Side-chain substitutions in a minibinder against a phage ABA sandwich protein

The target was a phage ABA sandwich domain-containing protein. Its site was a patch of strands and adjoining loops, which a 78-residue minibinder covered mainly with its second and third helices. Every structure here was modelled, and every verdict on binding came from calculation rather than experiment.

Target sequence: MTDSEMLELAAKAAGYDVRWHEQWACYVHVAPHNTDNPPSLAGQRQVWVPLTDDGDALRLAVKLGIRFQYDRNAPPELGLPRECATALINGRWYAKAPAHGGPEAATRRVIVRAAAELGKADQCR

Starting binder sequence: GLSLEEQLRELLARVEADPVFSENTVEYVRNHVRYSLATLAAGASPEERDGIHDTMLRIIRPLAKNSPDMREFLREVQ

In silico complex, binder last:
């Protein structure tokens, strides 16, 4: 699953209408001024970048009820990296080690991955 | 055969009883089983039930490497 496929599925799961902005090289919300969410400074935010922005990732997780955690001593007996981010949705878990972007990037990624899997399940209904 | 709820409870019982597993492993499995059972009790969809079963197998497989009891359990539930 490419990042663009994952992001589009995650947006679908969250009920966000997004499009790719060529010059900014990111997704943006299509329904600009009429979205009722969010009431914060992020509510005026056009860009949607949950793989790189902690706020976008957290709002996505909260909206979808995605459980996530970061483990600094995950048990190796389970085949997990000692440090890993884990997200749970629909009884499945997704794990990512921090090796290529650090702990926050790994956490954002498992949140977006879990959201994308929700969007993927909706396609099959 | 055992229901998915019974399989999850049996998984936890076996992990708790086997001295090969560290306390960290036991606690991790206990937390997962607790949340899976809560999801099932809340009325899990067929997709959620499939996900819980698949994740349970993904937990059992690495544990089975060093536990004959868990290896036997894996054969029973897959």
């Amino acid at each position: 699953m490419t990042d663009s496929e994952m992001l589009e599925l995650a947006a679908k799961a969250a009920g966000y209408d997004v499009r790719w902005h060529e010059q900014w090289a990111c997704y943006v919300h299509v329904a600009p001024h009429n979205t009722d969410n969010p009431p914060s400074l992020a509510g005026q935010r056009q860009v949607w970048v949950p793989l790189t922005d902690d706020g976008d990732a957290l709002r996505l997780a909260v909206k979808l009820g995605i459980r996530f955690q970061y483990d600094r001593n995950a048990p190796p007996e389970l085949g997990l990296p000692r440090e890993c981010a884990t997200a749970l949705i629909n009884g499945r878990w997704y794990a990512k080690a921090p090796a290529h972007g650090g702990p926050e990037a790994a956490t954002r990624r498992v949140i977006v991955r879990a959201a994308a899997e929700l969007g993927k399940a909706d396609q099959c209904r | 055969g055992l229901s998915l709820e019974e399989q999850l409870r049996e998984l936890l019982a076996r992990v708790e009883a086997d001295p090969v597993f560290s306390e960290n492993t036991v606690e991790y499995v206990r937390n997962h089983v607790r949340y899976s059972l809560a999801t099932l009790a809340a009325g899990a969809s067929p997709e959620e039930r499939d996900g819980i079963h698949d994740t349970m197998l993904r937990i059992i497989r690495p544990l089975a490497k060093n536990s004959p009891d868990m290896r036997e359990f894996l054969r029973e539930v897959q």

The target's strands presented Leu88 and Trp93 among the charged Arg67, Asp71 and Arg92. One loop carried Asn73, Pro75, the acidic Glu77, Leu78 and Leu80, and another Asn90 and Gly91. All substitutions were in the binder, and every residue named here with a number of 67 or above belongs to the target. Each mutant was built on and compared with the reference, meaning the best design so far, initially the starting binder.

The first mutant had phenylalanine in place of Tyr35, which lay against the target's Arg67, and histidine in place of Leu63, which rested on Glu77 and Leu78. It was predicted to impair binding. No reliable bound arrangement emerged, so the cost of losing the hydroxyl or the aliphatic side chain could not be traced.

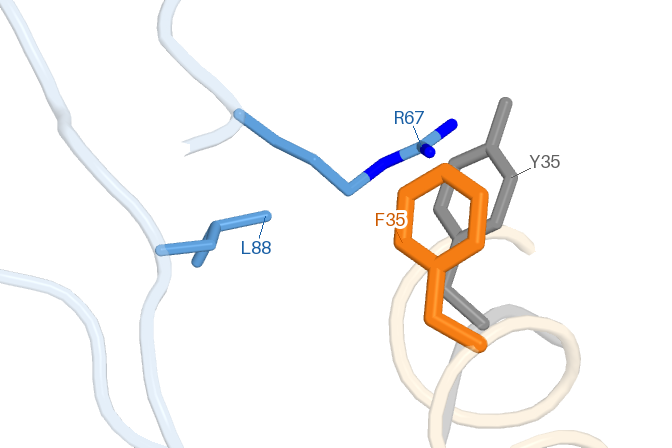
Phenylalanine in place of Tyr35 near Arg67 and Leu88, with the old side chain gray, the new one orange and target residues blue. Each close-up shows one of several predicted models, with close polar atoms joined by dashes; a bond that most other predictions lack is treated as absent in the text.

Glutamine in place of Glu47 removed a charge from a residue that only grazed the target's Asn90. The predicted effect was neutral. Glutamine made the same marginal contact, suggesting that the charge mattered little.

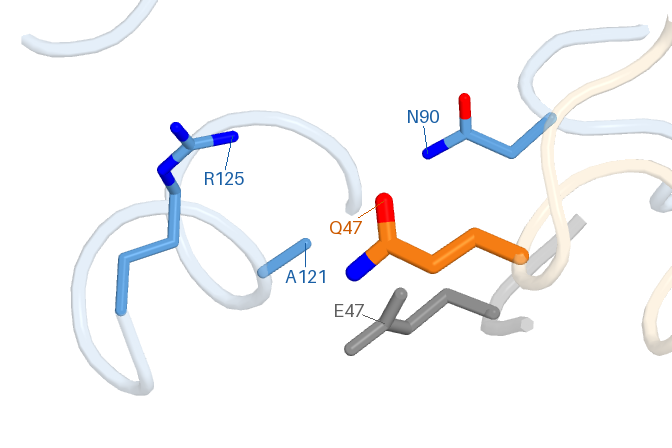
Glutamine in place of Glu47, with target Asn90, Ala121 and Arg125.

Next came tryptophan in place of Asp54, the salt-bridge partner of the target's Arg92, and arginine in place of Leu63, over Glu77 and Leu78. The pair was predicted to be deleterious. The complex could not be modelled with confidence, but losing the charge pair or putting a charge against Leu78 could each have hurt.

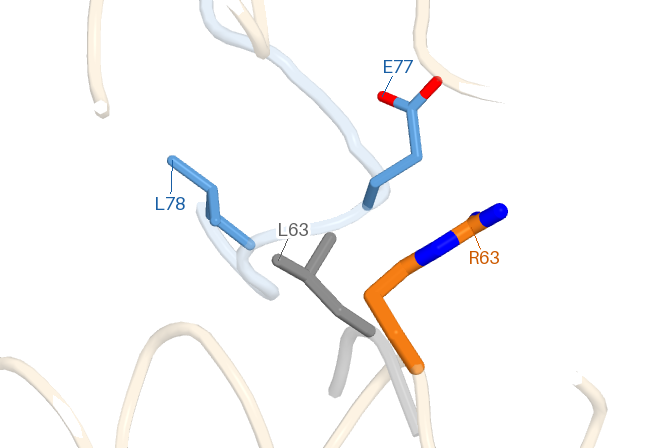
Arginine in place of Leu63, with target Glu77 and Leu78.

Leucine in place of Glu48, which leaned on the target's Asn90, left predicted binding about the same. Leucine kept that contact, although the binder's Ile52 eased off Gly91. Packing here apparently did not require an acid.

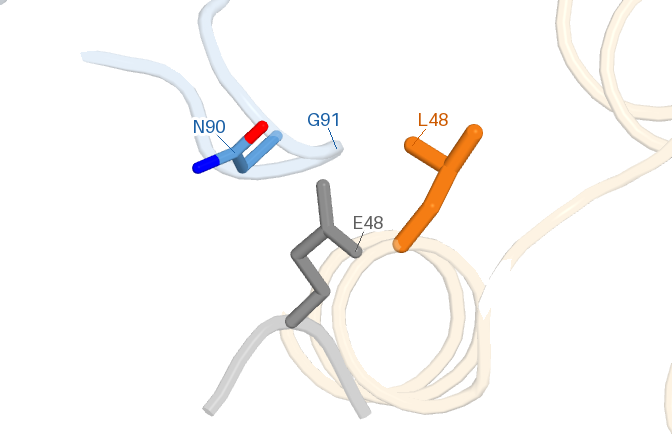
Leucine in place of Glu48, beside target Asn90 and Gly91.

One mutant combined histidine in place of Phe21, aspartate in place of Asn24, asparagine in place of Tyr35 and isoleucine in place of Gly51. Asn24 had hydrogen-bonded to the target's Asn73 backbone and touched Pro75, and Tyr35 had met Arg67. Phe21 had only brushed Glu77, as had Gly51 the stretch from Asn90 to Arg92. The predicted effect was strongly negative. With no trustworthy model of the complex, no single substitution could be blamed.

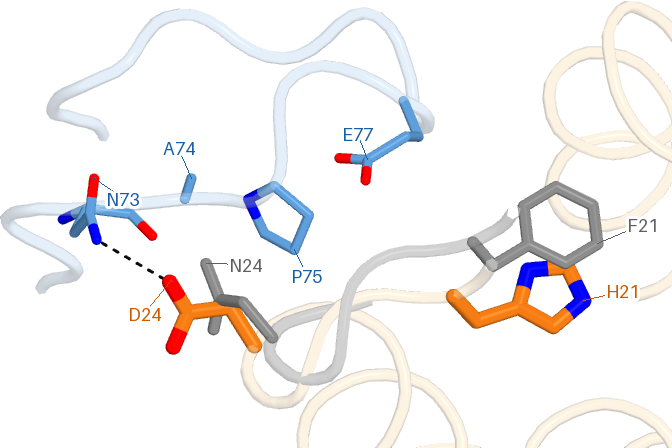
Aspartate in place of Asn24 and histidine in place of Phe21, with target Asn73, Ala74, Pro75 and Glu77.

Aspartate in place of Asn24, the partner of Asn73 and Pro75, was also paired with phenylalanine in place of Tyr28. That tyrosine hydrogen-bonded to the target's Asp71 and nestled among Pro75, Leu78, Leu80 and Trp93. This mutant was predicted to impair binding, and its placement was uncertain. Both substitutions removed side-chain hydrogen-bond donors, a plausible cost opposite a backbone carbonyl and a carboxylate.

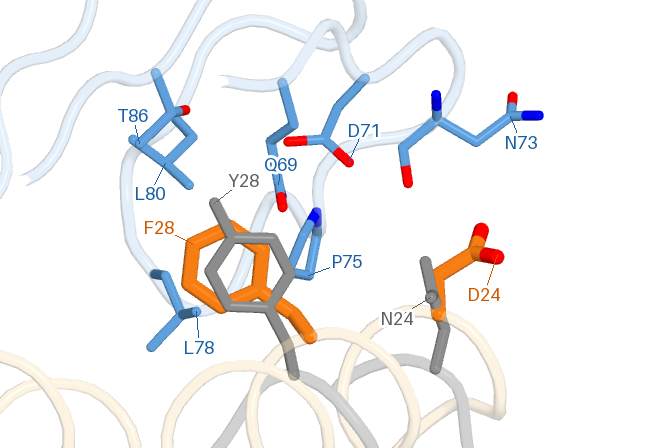
Phenylalanine in place of Tyr28 and aspartate in place of Asn24, with target residues including Asp71, Asn73, Pro75 and Leu78.

Alanine in place of Val20, a loop residue scarcely reaching the target's Glu77, was predicted to be neutral. Alanine stayed equally peripheral, and the binder's Ile52 lost its packing against Gly91 at no evident cost.

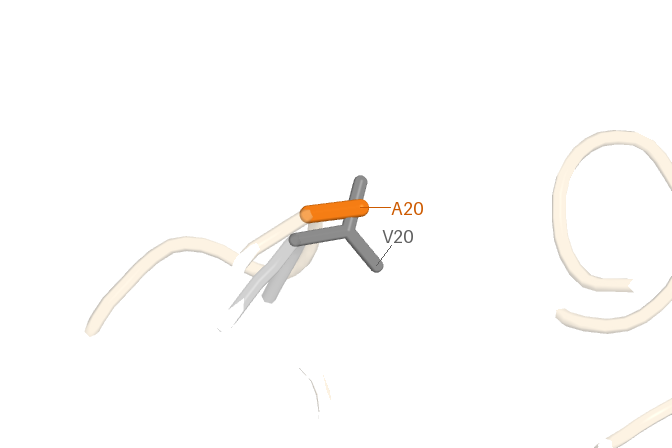
Alanine in place of Val20, with no target residue near enough to draw.

Lysine in place of Val20, at the fringe of Glu77, came with arginine in place of Asn31, which had no steady target contact. Together they were predicted to improve binding, and this mutant became the reference. Arg31 formed a salt bridge with the target's Asp71, Lys20 remained marginal, and Asn24 slipped off Pro75. Arginine's reach to the acid was the likeliest explanation, though it was not tested alone.

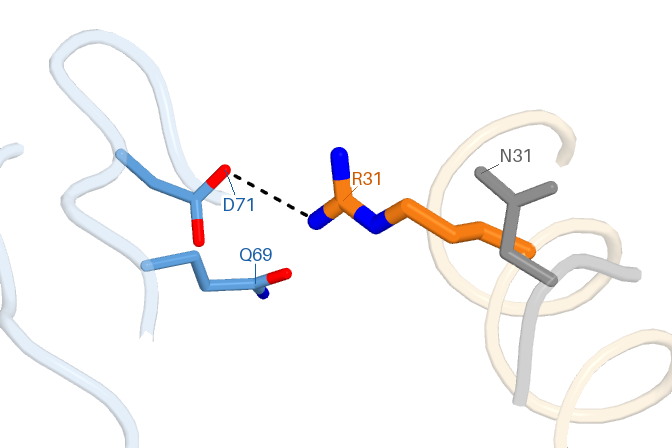
Arginine in place of Asn31, with target Gln69 and Asp71.

Tyrosine in place of Phe21, which skimmed Glu77, accompanied isoleucine in place of Arg58, which hydrogen-bonded to the target's Trp93 backbone. Predicted binding hardly moved. Tyr21 stayed peripheral, Ile58 packed against Trp93, and the binder's Ser22 lost its backbone hydrogen bond to Glu77. New nonpolar contact may have offset the polar losses.

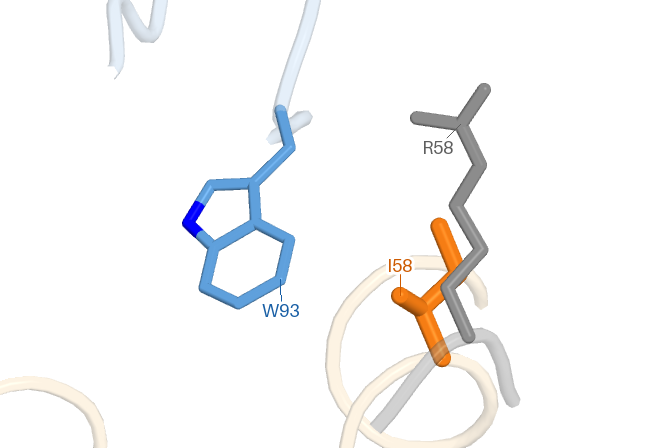
Isoleucine in place of Arg58, beside target Trp93.

Tyrosine in place of Gly51 and asparagine in place of Ile52 altered neighbors in light contact with the target, the former with Asn90 through Arg92 and the latter with Gly91. They were predicted to be highly deleterious, and no dependable complex resulted. Both mutants that enlarged Gly51 fared very poorly, hinting at little room there, but each carried other substitutions.

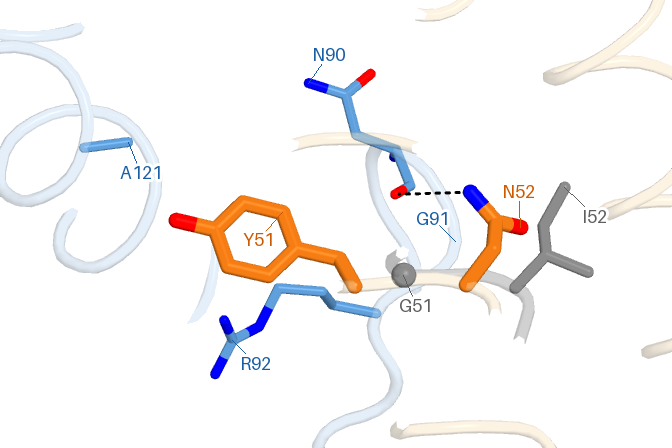
Tyrosine in place of Gly51 and asparagine in place of Ile52, with target Asn90, Gly91, Arg92 and Ala121.

With aspartate in place of His32, which lightly touched the target's Leu88 and Trp93, the predicted effect was negligible. Asp32 grazed only Trp93, and Asn24 regained Pro75. The histidine had probably contributed little.

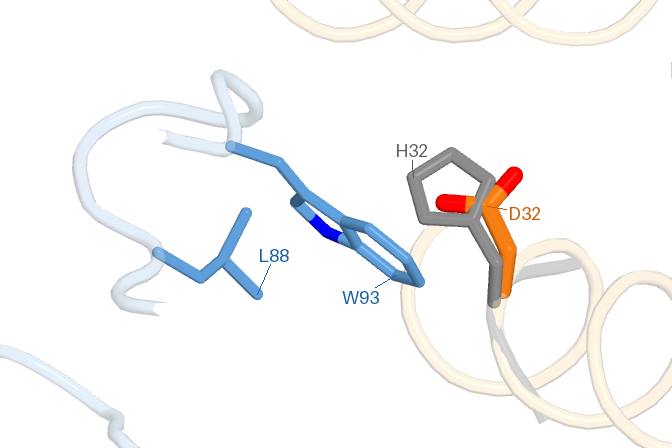
Aspartate in place of His32, with target Leu88 and Trp93.

Valine in place of Glu47, then just within reach of the target's Asn90 and Arg125, was predicted to be neutral. Valine settled against Asn90 and Asn24 against Pro75, additions that seemed too modest to matter.

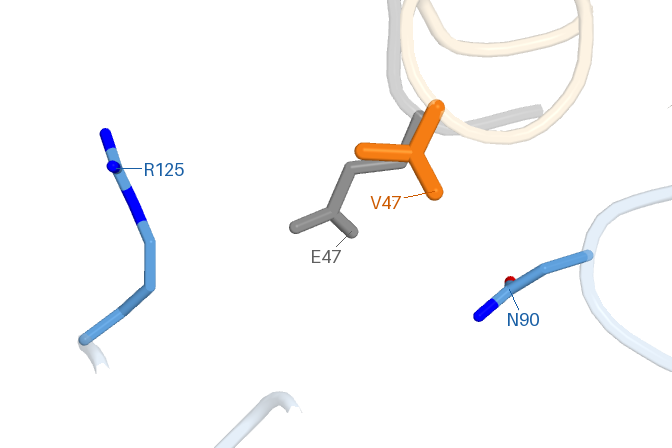
Valine in place of Glu47, with target Asn90 and Arg125.

Another mutant carried aspartate in place of His32, arginine in place of Tyr35, methionine in place of Ile59 and lysine in place of Asn66. His32 had skirted Leu88 and Trp93, Tyr35 had packed against Arg67 and Ile59 against Trp93, and Asn66 had lacked a steady partner. The predicted effect was positive, and all four were carried into the new reference.

Lys66 lay along the target's Glu77 and formed a salt bridge with it, Arg35 met Leu88, Met59 met Leu78, and Asp32 brushed Trp93. The binder's Thr25 and Val29 also gained packing against Glu77 and Leu78, respectively. A closer, charge-matched fit around that loop probably helped. Asp32 alone had been neutral, and the other contributions could not be separated.

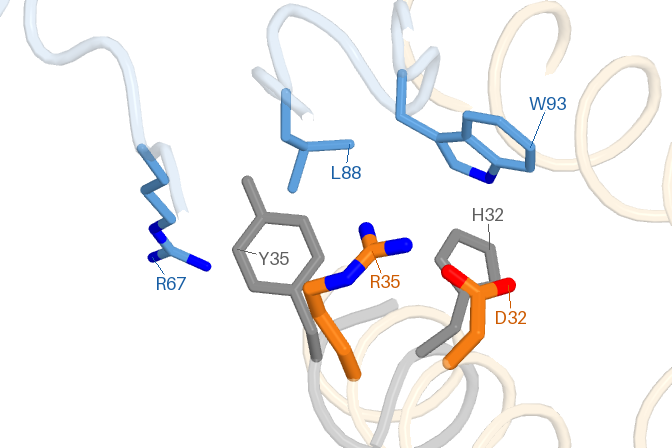
Arginine in place of Tyr35 and aspartate in place of His32, with target Arg67, Leu88 and Trp93.

Alanine in place of Ser22 changed a loop residue that hydrogen-bonded to the target's Glu77 through both backbone and side chain. It was predicted to be beneficial and joined the reference. The backbone bond survived, Asn24 gained a hydrogen bond to Asn73, and Glu47 packed against and hydrogen-bonded to Asn90, while Val29 left Leu78. The hydroxyl was evidently dispensable, and removing it may have let the binder seat better elsewhere.

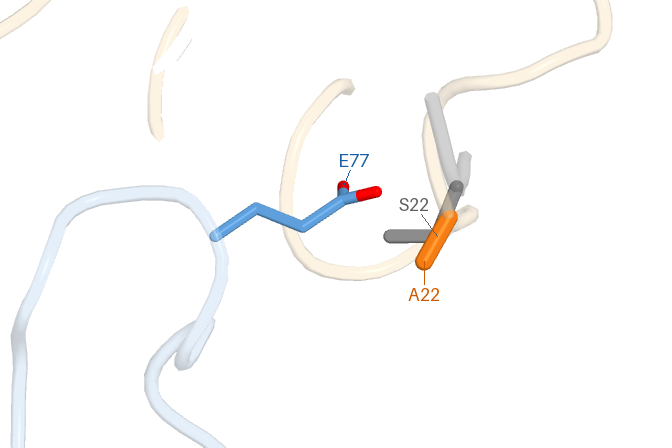
Alanine in place of Ser22, beside target Glu77.

Methionine in place of Arg35, by then against the target's Arg67 and Leu88, was combined with lysine in place of Leu63, which covered Glu77 and Leu78. This was predicted to impair binding severely. Met35 shifted to Trp93, and Lys63 gave up Leu78 while bridging to Glu77. Lys66 lost its own bridge, and Thr55 and Arg58 lost packing and a hydrogen bond, respectively, at Trp93. The lysines may have competed for one acid, so that the new bridge merely replaced the old.

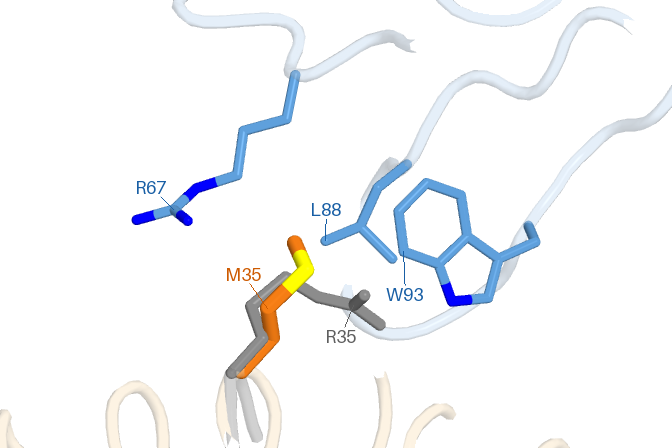
Methionine in place of Arg35, with target Arg67, Leu88 and Trp93.

Valine in place of Leu63, over the same Glu77 and Leu78, made little predicted difference. Valine reached only Glu77, and the Lys66 salt bridge disappeared. Losing that bridge and the Leu78 contact therefore seemed insufficient to explain the previous mutant's large decline.

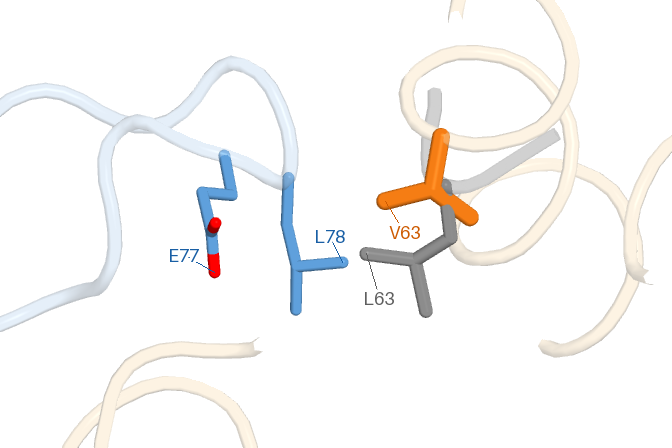
Valine in place of Leu63, with target Glu77 and Leu78.

Asparagine in place of Phe21, arginine in place of Ala22, serine in place of Ile52 and phenylalanine in place of Lys66 came together. The target's Glu77 had received a glancing touch from Phe21, a backbone hydrogen bond from Ala22 and a salt bridge from Lys66, while Ile52 had grazed Gly91. The predicted effect was sharply negative. Arg22 bridged to Glu77, but Asn21 and Phe66 found no steady partner, and Ser52 remained marginal. Despite added packing by Tyr28 and Val29, Asn24 lost a hydrogen bond to Asn73, Thr25 its packing against Glu77, and Arg35 its contact with Leu88. The new charge pair apparently could not make up for the wider disruption.

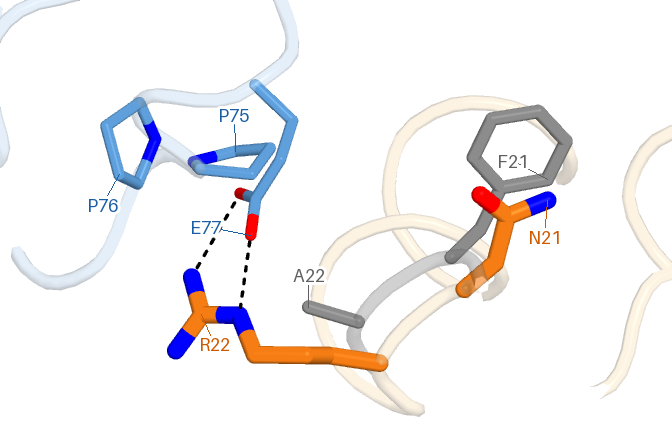
Arginine in place of Ala22 and asparagine in place of Phe21, with target Pro75, Pro76 and Glu77.

A further mutant had valine in place of Arg31, aspartate in place of Glu48, alanine in place of Asp54 and methionine in place of Lys66. Glu48 had rested on the target's Asn90, and the others had formed salt bridges with Asp71, Arg92 and Glu77, respectively. It was predicted to be strongly deleterious. No credible complex was obtained, plausibly because so much charge pairing vanished at once.

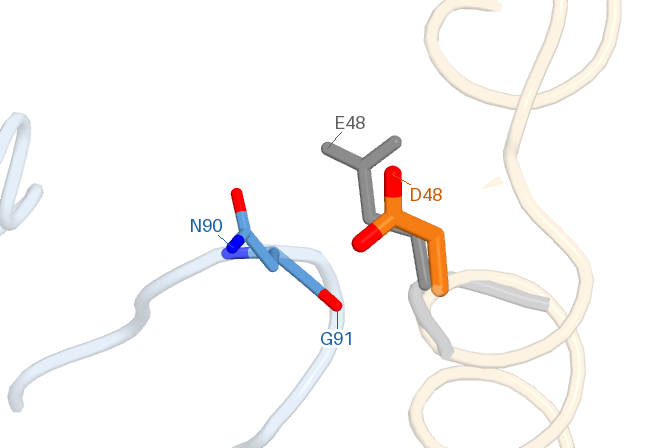
Aspartate in place of Glu48, with target Asn90 and Gly91.

Tyrosine in place of Arg58, which lay against the target's Trp93 and hydrogen-bonded to its backbone, was predicted to be neutral. Tyr58 bonded to Lys96 instead, Tyr28 gained a hydrogen bond to Gln69 and packing against Asp71, and the backbones of Ile52 and Gly91 hydrogen-bonded. This looked like an even trade, and the reference stayed unchanged.

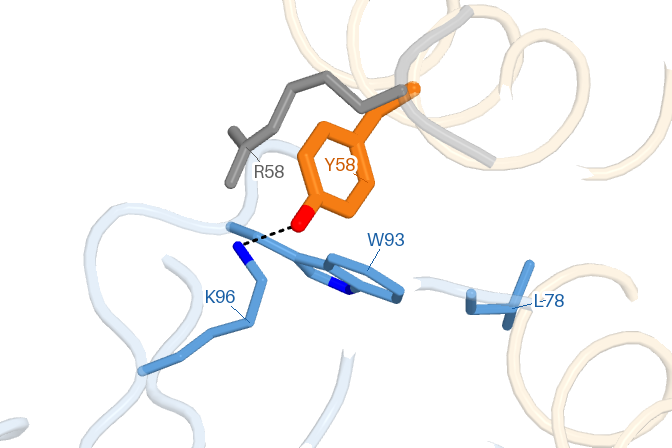
Tyrosine in place of Arg58, with target Leu78, Trp93 and Lys96.

The best design overall carried Lys20, Ala22, Arg31, Asp32, Arg35, Met59 and Lys66. It was predicted to bind far better than the start, with a confidently modelled interface.

Final binder sequence: GLSLEEQLRELLARVEADPKFAENTVEYVRRDVRRSLATLAAGASPEERDGIHDTMLRMIRPLAKKSPDMREFLREVQ

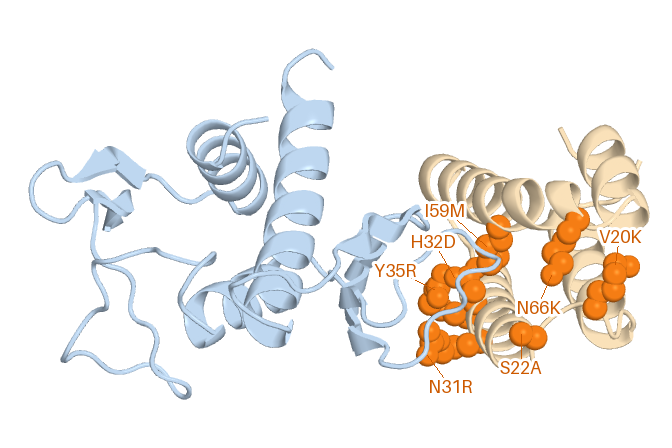
The whole final complex, with the target pale blue, the binder pale orange and side chains that differ from the start as orange spheres.

The predictions favored a binder that matched the target's charges, with Arg31 facing Asp71, Asp54 facing Arg92 and Lys66 facing Glu77, although that last bridge could be lost without evident cost. Nonpolar packing came from the aromatic Tyr28 on Pro75, Leu78 and Leu80, Pro62 and Leu63 on Leu78, and the long Arg35 side chain on Arg67 and Leu88. Compact polar residues supplied hydrogen bonds, Asn24 to Asn73, Thr25 to Glu77 and Thr55 to the Gly91 backbone, while alanine suited position 22, whose backbone held Glu77.

Binder positions 47 and 48 by Asn90, and 58 by Trp93, tolerated quite different side chains. On the evidence of combined substitutions only, the predictions disfavored bulk at 51, aspartate at 24, histidine or a positive charge replacing the aliphatic residue at 63, and stripping away several salt bridges together.